# Substitutions in a minibinder against TcmP

The surface covered by this 63-residue minibinder consists of an exposed strand, neighbouring helices and a long loop on TcmP, the Three-Cys-motif partner protein from Pseudomonas. All structures and outcomes here are computer predictions, with no binding measured.

Target sequence: MAAIPVEYHGREQAYVKHTILKTYLQRLFMIIGRNETVINYVDCFAGPWSEESEDLRDTSIGISLKLMKDCAKSLEEVHGCKVKFRALYIEKNKEAFSKLKSFLDDDSSSCVAADCIQGDYTTKIPEIAAWASHNFTFFFIDPKGWRKVINAPVLAPLLALKKAEFLINLMYDFINRAMSMKAQQANVEELLGKPVSESWEFSCCSLALA

Starting binder: MEEPKQFILIIRPEGDKTVVVLVPVDYFLAALEAMDDGRDFFAALPKESEKSDPVKAFYFDSS

In silico complex, binder last:
């Protein structure tokens, strides 16, 4: 029901992606950067997507790079925190990857180290985990096909990382929105490949402190 | 035919637990717009989750 800006009409998925980056992720990075000296960002489906923009500066690639540069500046200026950002952009499509690599090669920054991998991120899991090392890593997962790329076997090695957060833009069958909480829980359990804990009763104190 | 709606799924490890939040995209965007700048989305969640809440939180054991 939120009003989507006119410039995003016909590009509603791009608006969702860009809003997540500009608001949710910006706030998270400013919080994490007060306690971490290195922050990693992984875009598992980097594009560029033709529906986002022909100008890569206005795609998730350009927006996330600018976000990290701006956060690094703000963390230093406002909090005296010197933070290095590392970014990994993953794209399977050869033509899109060529545009991505060219864009990153032309970009330079002392506070953001950007790299890219051509391939399906599901086949790159050990490499991604090694790249993330022991640093806090945010994974942005916005796929076109949801079944094979978002399930327990795919996510398990990344879920084992000690310092991580995952944000997944997932399409559900709209008819299931009227489903009970129990039915929605079953869907989440299926995606994660394990049952909710017996102590899964919600604790607003725990969520509020996070 | 109705358009399918998207959900945002956020997975956040918290010690020996993993918290998973499931939220419809339209609610998520509206909540972000309504929140104070600099506040973590998790801090803005309802004190208790109810069956009718558009935001659901689930706990999983890490091991």
């Amino acid at each position: 029901m939120a009003a989507i800006p006119v410039e995003y009409h016909g590009r509603e998925q791009a608006y969702v992606k860009h809003t997540i980056l500009k608001t949710y992720l910006q706030r998270l990075f400013m919080i994490i950067g007060r306690n971490e000296t290195v922050i990693n960002y992984v875009d598992c489906f980097a594009g560029p997507w033709s529906e986002e923009s022909e100008d890569l500066r206005d795609t998730s690639i350009g927006i996330s790079l600018k976000l990290m540069k701006d956060c690094a500046k703000s963390l230093e200026e406002v909090h005296g925190c010197k933070v290095k950002f590392r970014a990994l952009y993953i794209e399977k499509n050869k033509e899109a990857f060529s545009k991505l690599k060219s864009f990153l090669d032309d970009d330079s920054s002392s506070c953001v180290a950007a790299d890219c991998i051509q391939g399906d991120y599901t086949t790159k899991i050990p490499e991604i985990a090694a790249w993330a090392s022991h640093n806090f890593t945010f994974f942005f997962i916005d796929p076109k096909g949801w079944r094979k790329v978002i399930n327990a076997p795919v996510l398990a090695p990344l879920l084992a990382l000690k310092k991580a957060e995952f944000l997944i833009n997932l399409m559900y069958d709209f008819i299931n929105r009227a489903m009970s909480m129990k039915a929605q829980q079953a869907n989440v359990e299926e995606l994660l490949g394990k049952p909710v804990s017996e102590s899964w009763e919600f604790s607003c104190c725990s969520l509020a402190l996070a | 035919m109705e358009e399918p709606k998207q959900f945002i799924l956020i997975i956040r490890p918290e010690g020996d637990k993993t918290v998973v939040v499931l939220v419809p995209v339209d609610y998520f965007l509206a909540a972000l717009e309504a929140m104070d700048d600099g506040r973590d989305f998790f801090a803005a969640l309802p004190k208790e989750s109810e069956k009718s809440d558009p935001v659901k939180a689930f706990y999983f054991d890490s091991s």

Each design alters the parent sequence, meaning the best binder so far. Substitutions are always in the binder.

## I11L/L45E/K51V

Strand residue I11 rests against target L159 and F166, helical L45 meets target L207, and K51 has no regular partner. Is this variant predicted to be less sticky?

Yes, and the parent stays. L11 keeps its contacts, but E45 trades a hydrophobic contact for a salt bridge with target R34, possibly a poor exchange as the binder shifts.

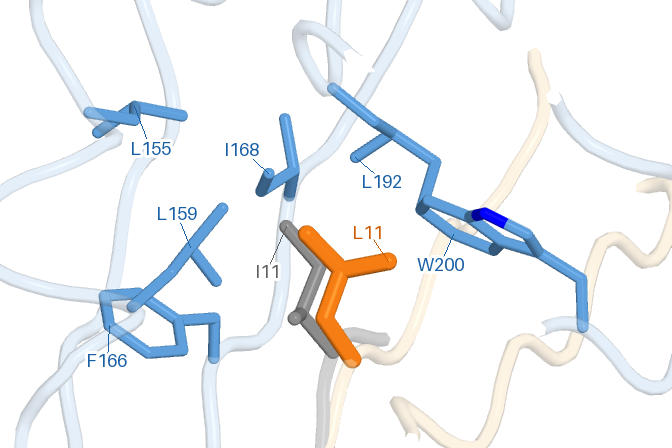
I11L near target L159, F166 and I168, with the old side chain gray, the new one orange and target residues blue. Each close-up shows one of several predicted models, with close polar atoms joined by dashes; the text goes by what most predictions agree on, which may be fewer bonds.

## F7A/A43F

Strand residue F7 pairs with target L170 through its backbone and leans on target R177; helical A43 is unengaged. How would you summarise the predicted effect?

Binding is greatly reduced. A7 retains only the backbone bond, and F43 merely grazes target I31. Losing the ring at position 7 may contribute.

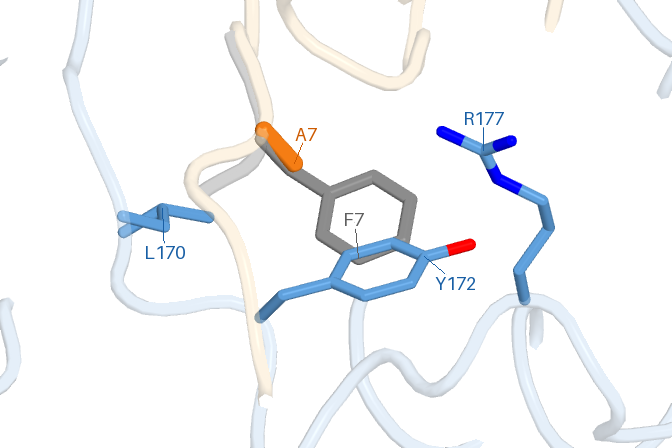
F7A near target L170, Y172 and R177.

## K5W/D26V/S49Y

Loop residue K5 brushes target M171, Y172 and R177, helical D26 brushes target M1 and R177, and S49 is free. Is this a predicted gain-of-binding variant?

No, it loses binding. W5 reaches target Y172 and R177, and V26 meets target M1. However, binder D37 loses its salt bridge to target R27, so the accompanying repositioning may outweigh these additions.

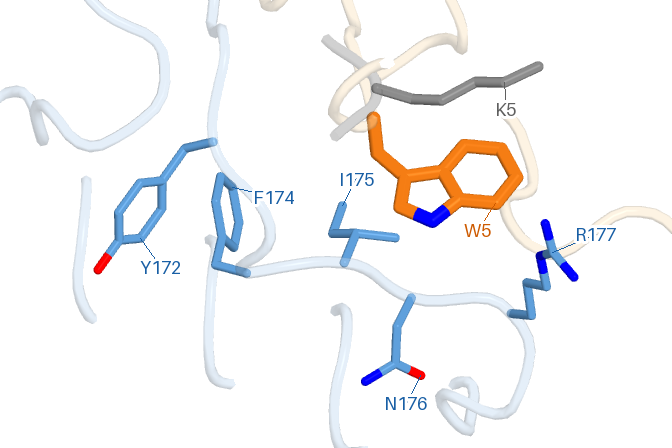
K5W near target Y172, I175 and R177.

## R12H/F58Q/F60Y

R12 forms a salt bridge with target E165, while third-strand F58 and F60 both cover target V188 and V196. What consequence is predicted?

Binding weakens. H12 still hydrogen-bonds to E165, but Q58 and Y60 leave their patch and the strand loses its backbone bonds to the target. Added polarity plausibly suits those valines poorly.

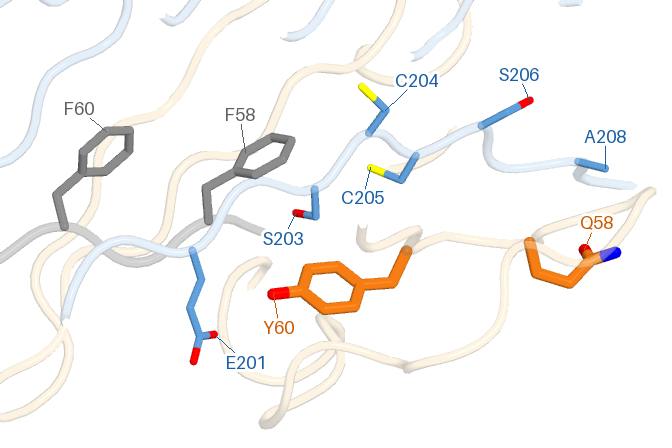
F60Y and F58Q near target E201, S203 and S206, with the old binder laid onto the new pose.

## L9K/D26L/D36E

Strand residue L9 pairs with and lies against target I168, while D26 skims target M1 and R177 and D36 skims target R27. How should this design compare with the parent?

It is predicted to bind far worse. K9 keeps the pairing, L26 meets target M1, and E36 hydrogen-bonds to target T23. Lysine's charge among target I168, L170 and L192 is a likely cost.

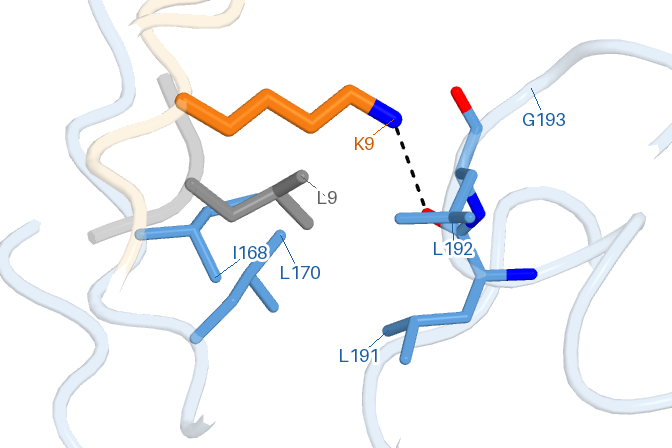
L9K near target I168, L170 and L192.

## E2D/R12K/S49E

Of these residues, only R12 engages the target, through E165. Is predicted binding lower or higher?

Lower. D2 and E49 remain free, and K12 touches E165 without the salt bridge. Arginine's reach and broad charged tip may be what neither lysine nor histidine supplies.

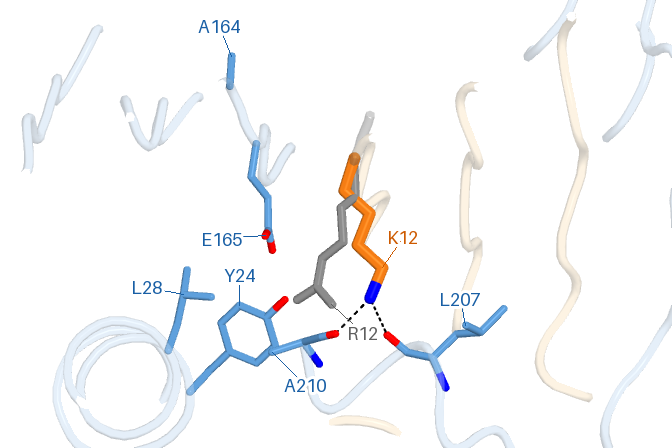
R12K near target Y24, E165 and L207.

## Y59F/S62D

Y59 makes a backbone bond to target S197 and lies against target W200; near the chain end, S62 grazes target K194. Does the modelled binder become less sticky?

No, it is about equally sticky, and the parent stays. F59 keeps W200 but loses the backbone bond, while D62 forms a salt bridge with K194. The hydroxyl seems dispensable, though opposing effects could cancel.

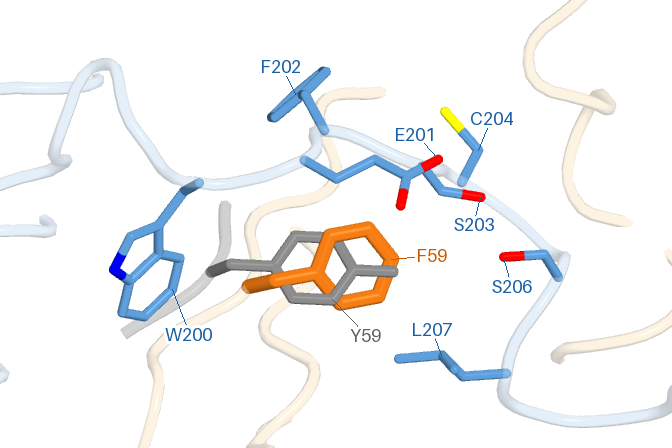
Y59F near target W200, F202 and L207.

## R39Q/F42L

Loop residue R39 skims target R27 and I31, and helical F42 rests on target L207. What is the predicted effect in brief?

Binding is essentially unaltered, so neither substitution is kept. Q39 remains peripheral and L42 only brushes target Y24 and L207, suggesting that the ring here contributes little.

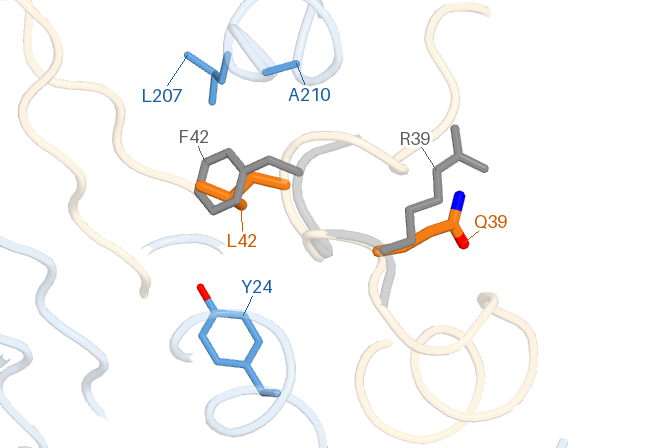
F42L and R39Q near target Y24, L207 and A210.

## S49I/K56L

S49 has no partner, and third-strand K56 lightly touches target Q184. Should this count as a predicted gain?

No, it loses binding. L56 meets target M181 and I49 grazes target F202, while binder L29 and F60 lose target Y15 and E189, respectively. These small changes offer no clear explanation.

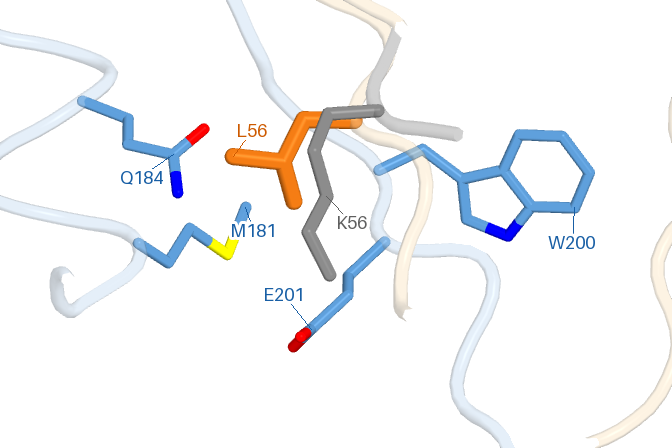
K56L near target M181, Q184 and W200.

## D16N/D53P

Neither loop aspartate has a lasting target contact. What happens to predicted binding?

It strengthens, and this design becomes the parent sequence. N16 stays free and P53 only brushes target Q184. The third strand resettles, with F58 reaching target E198 and Y59 target S199, while F60 loses some contacts. Removing negative charge or stiffening a loop could help, but the contacts do not settle the cause.

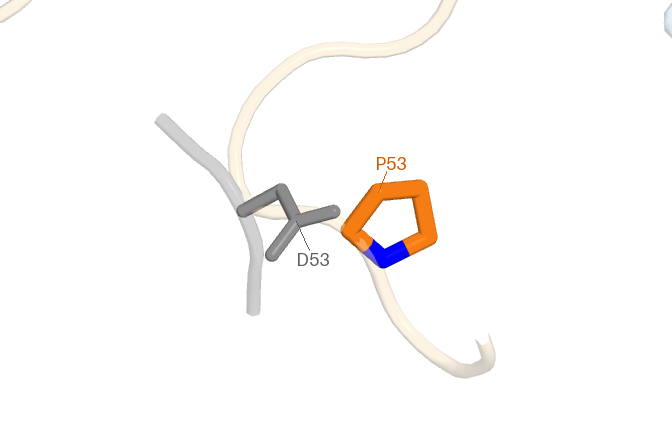
D53P, with no target residue close enough to be drawn.

## F7Y/L9F/D40L

F7 and L9 pair with target L170 and I168, L9 also touches target L191, and loop residue D40 grazes target I31. How should this design compare with the parent?

It is predicted to bind far worse. Y7 reaches target Y172 and I175, and F9 meets target L170 and L191, but the binder moves and loses contacts elsewhere. Extra bulk may disturb the strand's fit.

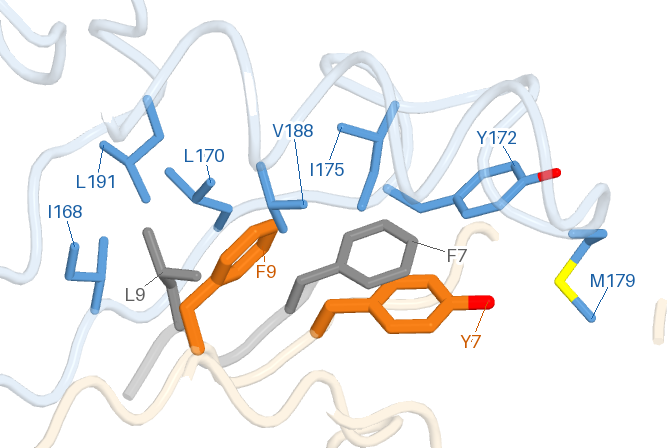
L9F and F7Y near target I168, L170, I175 and L191.

## L22V/P54Y

Second-strand L22 contacts target N187, and loop residue P54 skims target Q184. Does predicted binding rise or fall?

It falls. The shorter V22 makes only glancing contact, Y54 finds target M179, and the third strand rearranges. Lost reach or lost loop rigidity could be responsible.

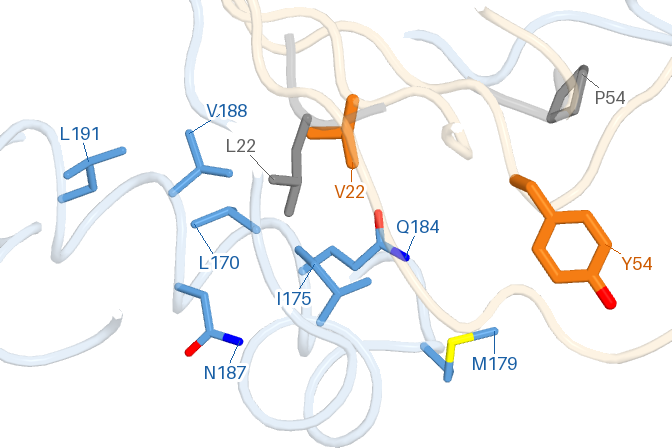
L22V and P54Y near target M179, Q184 and N187.

## E2L/I11Q

E2 is unengaged, whereas I11 sits against target L159 and F166. Is the variant expected to be less sticky?

Yes, much less. No reliable arrangement of the complex emerges, so new contacts cannot be described. A polar amide in this hydrophobic site is a plausible cause.

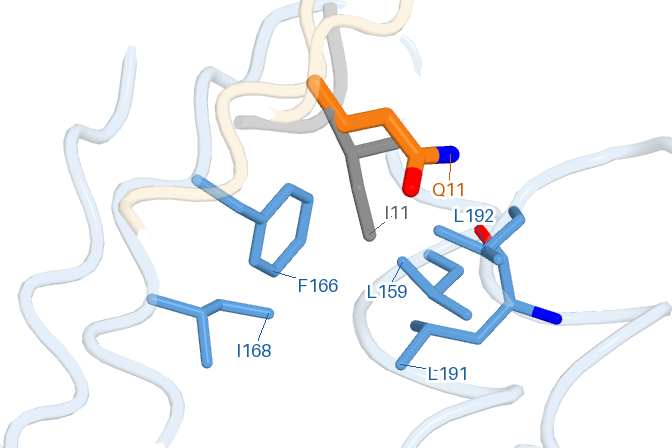
I11Q near target L159, F166 and I168.

## K5V/F58D

K5 now makes a backbone bond to target Y172, and F58 covers target Q184, Q185, V188, V196 and E198. How would you sum up the prediction?

Binding is greatly reduced. V5 keeps the bond, but D58 disengages. As with glutamine, a polar group probably cannot replace the ring, and target E198 may repel aspartate.

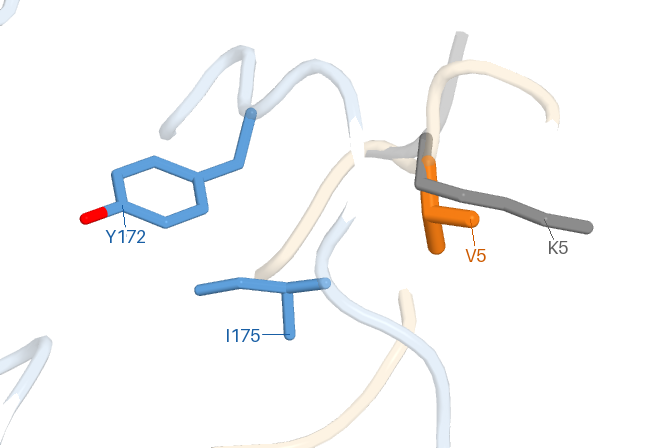
K5V near target Y172 and I175.

## P13R/P46V/Y59F

P13, in the first strand, touches target A164, and helical P46 is free. Y59 pairs with target S197 and contacts target E198, S199 and W200. Is a gain of binding predicted?

Yes, and this becomes the parent sequence. R13 hydrogen-bonds to the backbone of target L159, A160 and L161, despite the like charge of nearby target K162. Its own backbone, which unlike proline's can donate a hydrogen bond, pairs with A164. V46 stays free and F59 retains S197 and W200. Position 13 is the likeliest source of the gain, though it is not tested alone.

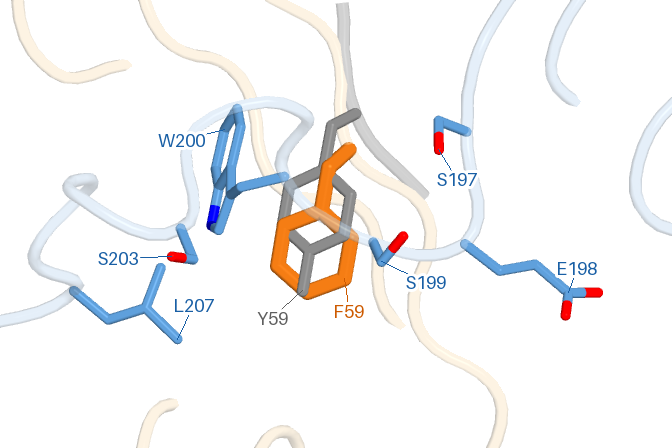
Y59F near target S197, S199 and W200.

## E14L/R39V

Strand residue E14 lies against target L209, and R39 skims target R27 and I31. What consequence is expected?

Predicted binding becomes much weaker. L14 meets target L207 instead, V39 grazes I31, and binder K5 and F7 lose target I175. The first strand may sit less well, though the contacts hardly explain so large a drop.

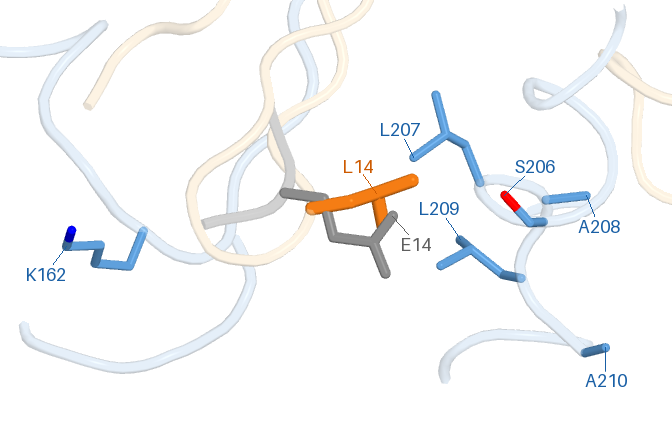
E14L near target K162, L207 and L209.

## Q6L/I11R/L29N

Loop residue Q6 hydrogen-bonds to target Q13 and touches target M171 and I175. I11 meets target L159 and F166, and helical L29 covers target Y15 and T19. How should this design compare with the parent?

It is predicted to bind far worse. L6 keeps only M171, and N29 hardly reaches T19. R11 keeps its neighbours and bonds to the backbone of target E190 and L191, but burying its charge is probably costly.

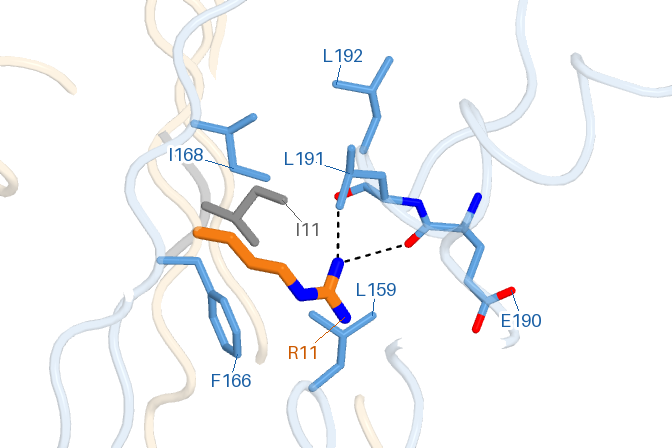
I11R near target L159, F166, E190 and L191.

## The best design

The best design carries P13R/D16N/P46V/D53P/Y59F. It is predicted to bind better than the starting binder, with a confidently modelled interface.

Final binder: MEEPKQFILIIRREGNKTVVVLVPVDYFLAALEAMDDGRDFFAALVKESEKSPPVKAFFFDSS

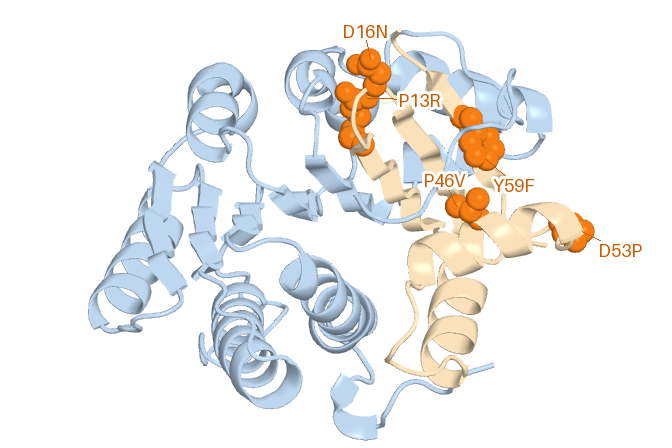
The final complex, with the target pale blue, the binder pale orange and side chains that differ from the start as orange spheres.

## What this target wants

The predictions favor a binder strand that pairs with target A164 through L170, carrying hydrophobic F7, L9 and I11. They favor R12 opposite target E165, and R13 reaching the backbone of target L159 through L161, with E14 retained beside them.

Binder F28, L29 and L32 supply hydrophobic cover for the target helix bearing Y15 and Y24. The third strand does best with phenylalanine at 58 and 60, and either phenylalanine or tyrosine at 59 against target W200.

The predictions argue against polar or charged side chains at binder positions 9, 11 and 58, and against resizing positions 7 and 9. Extra hydrophobic contacts at the periphery bring no dependable benefit. Because every design combines substitutions, each preference remains an inference.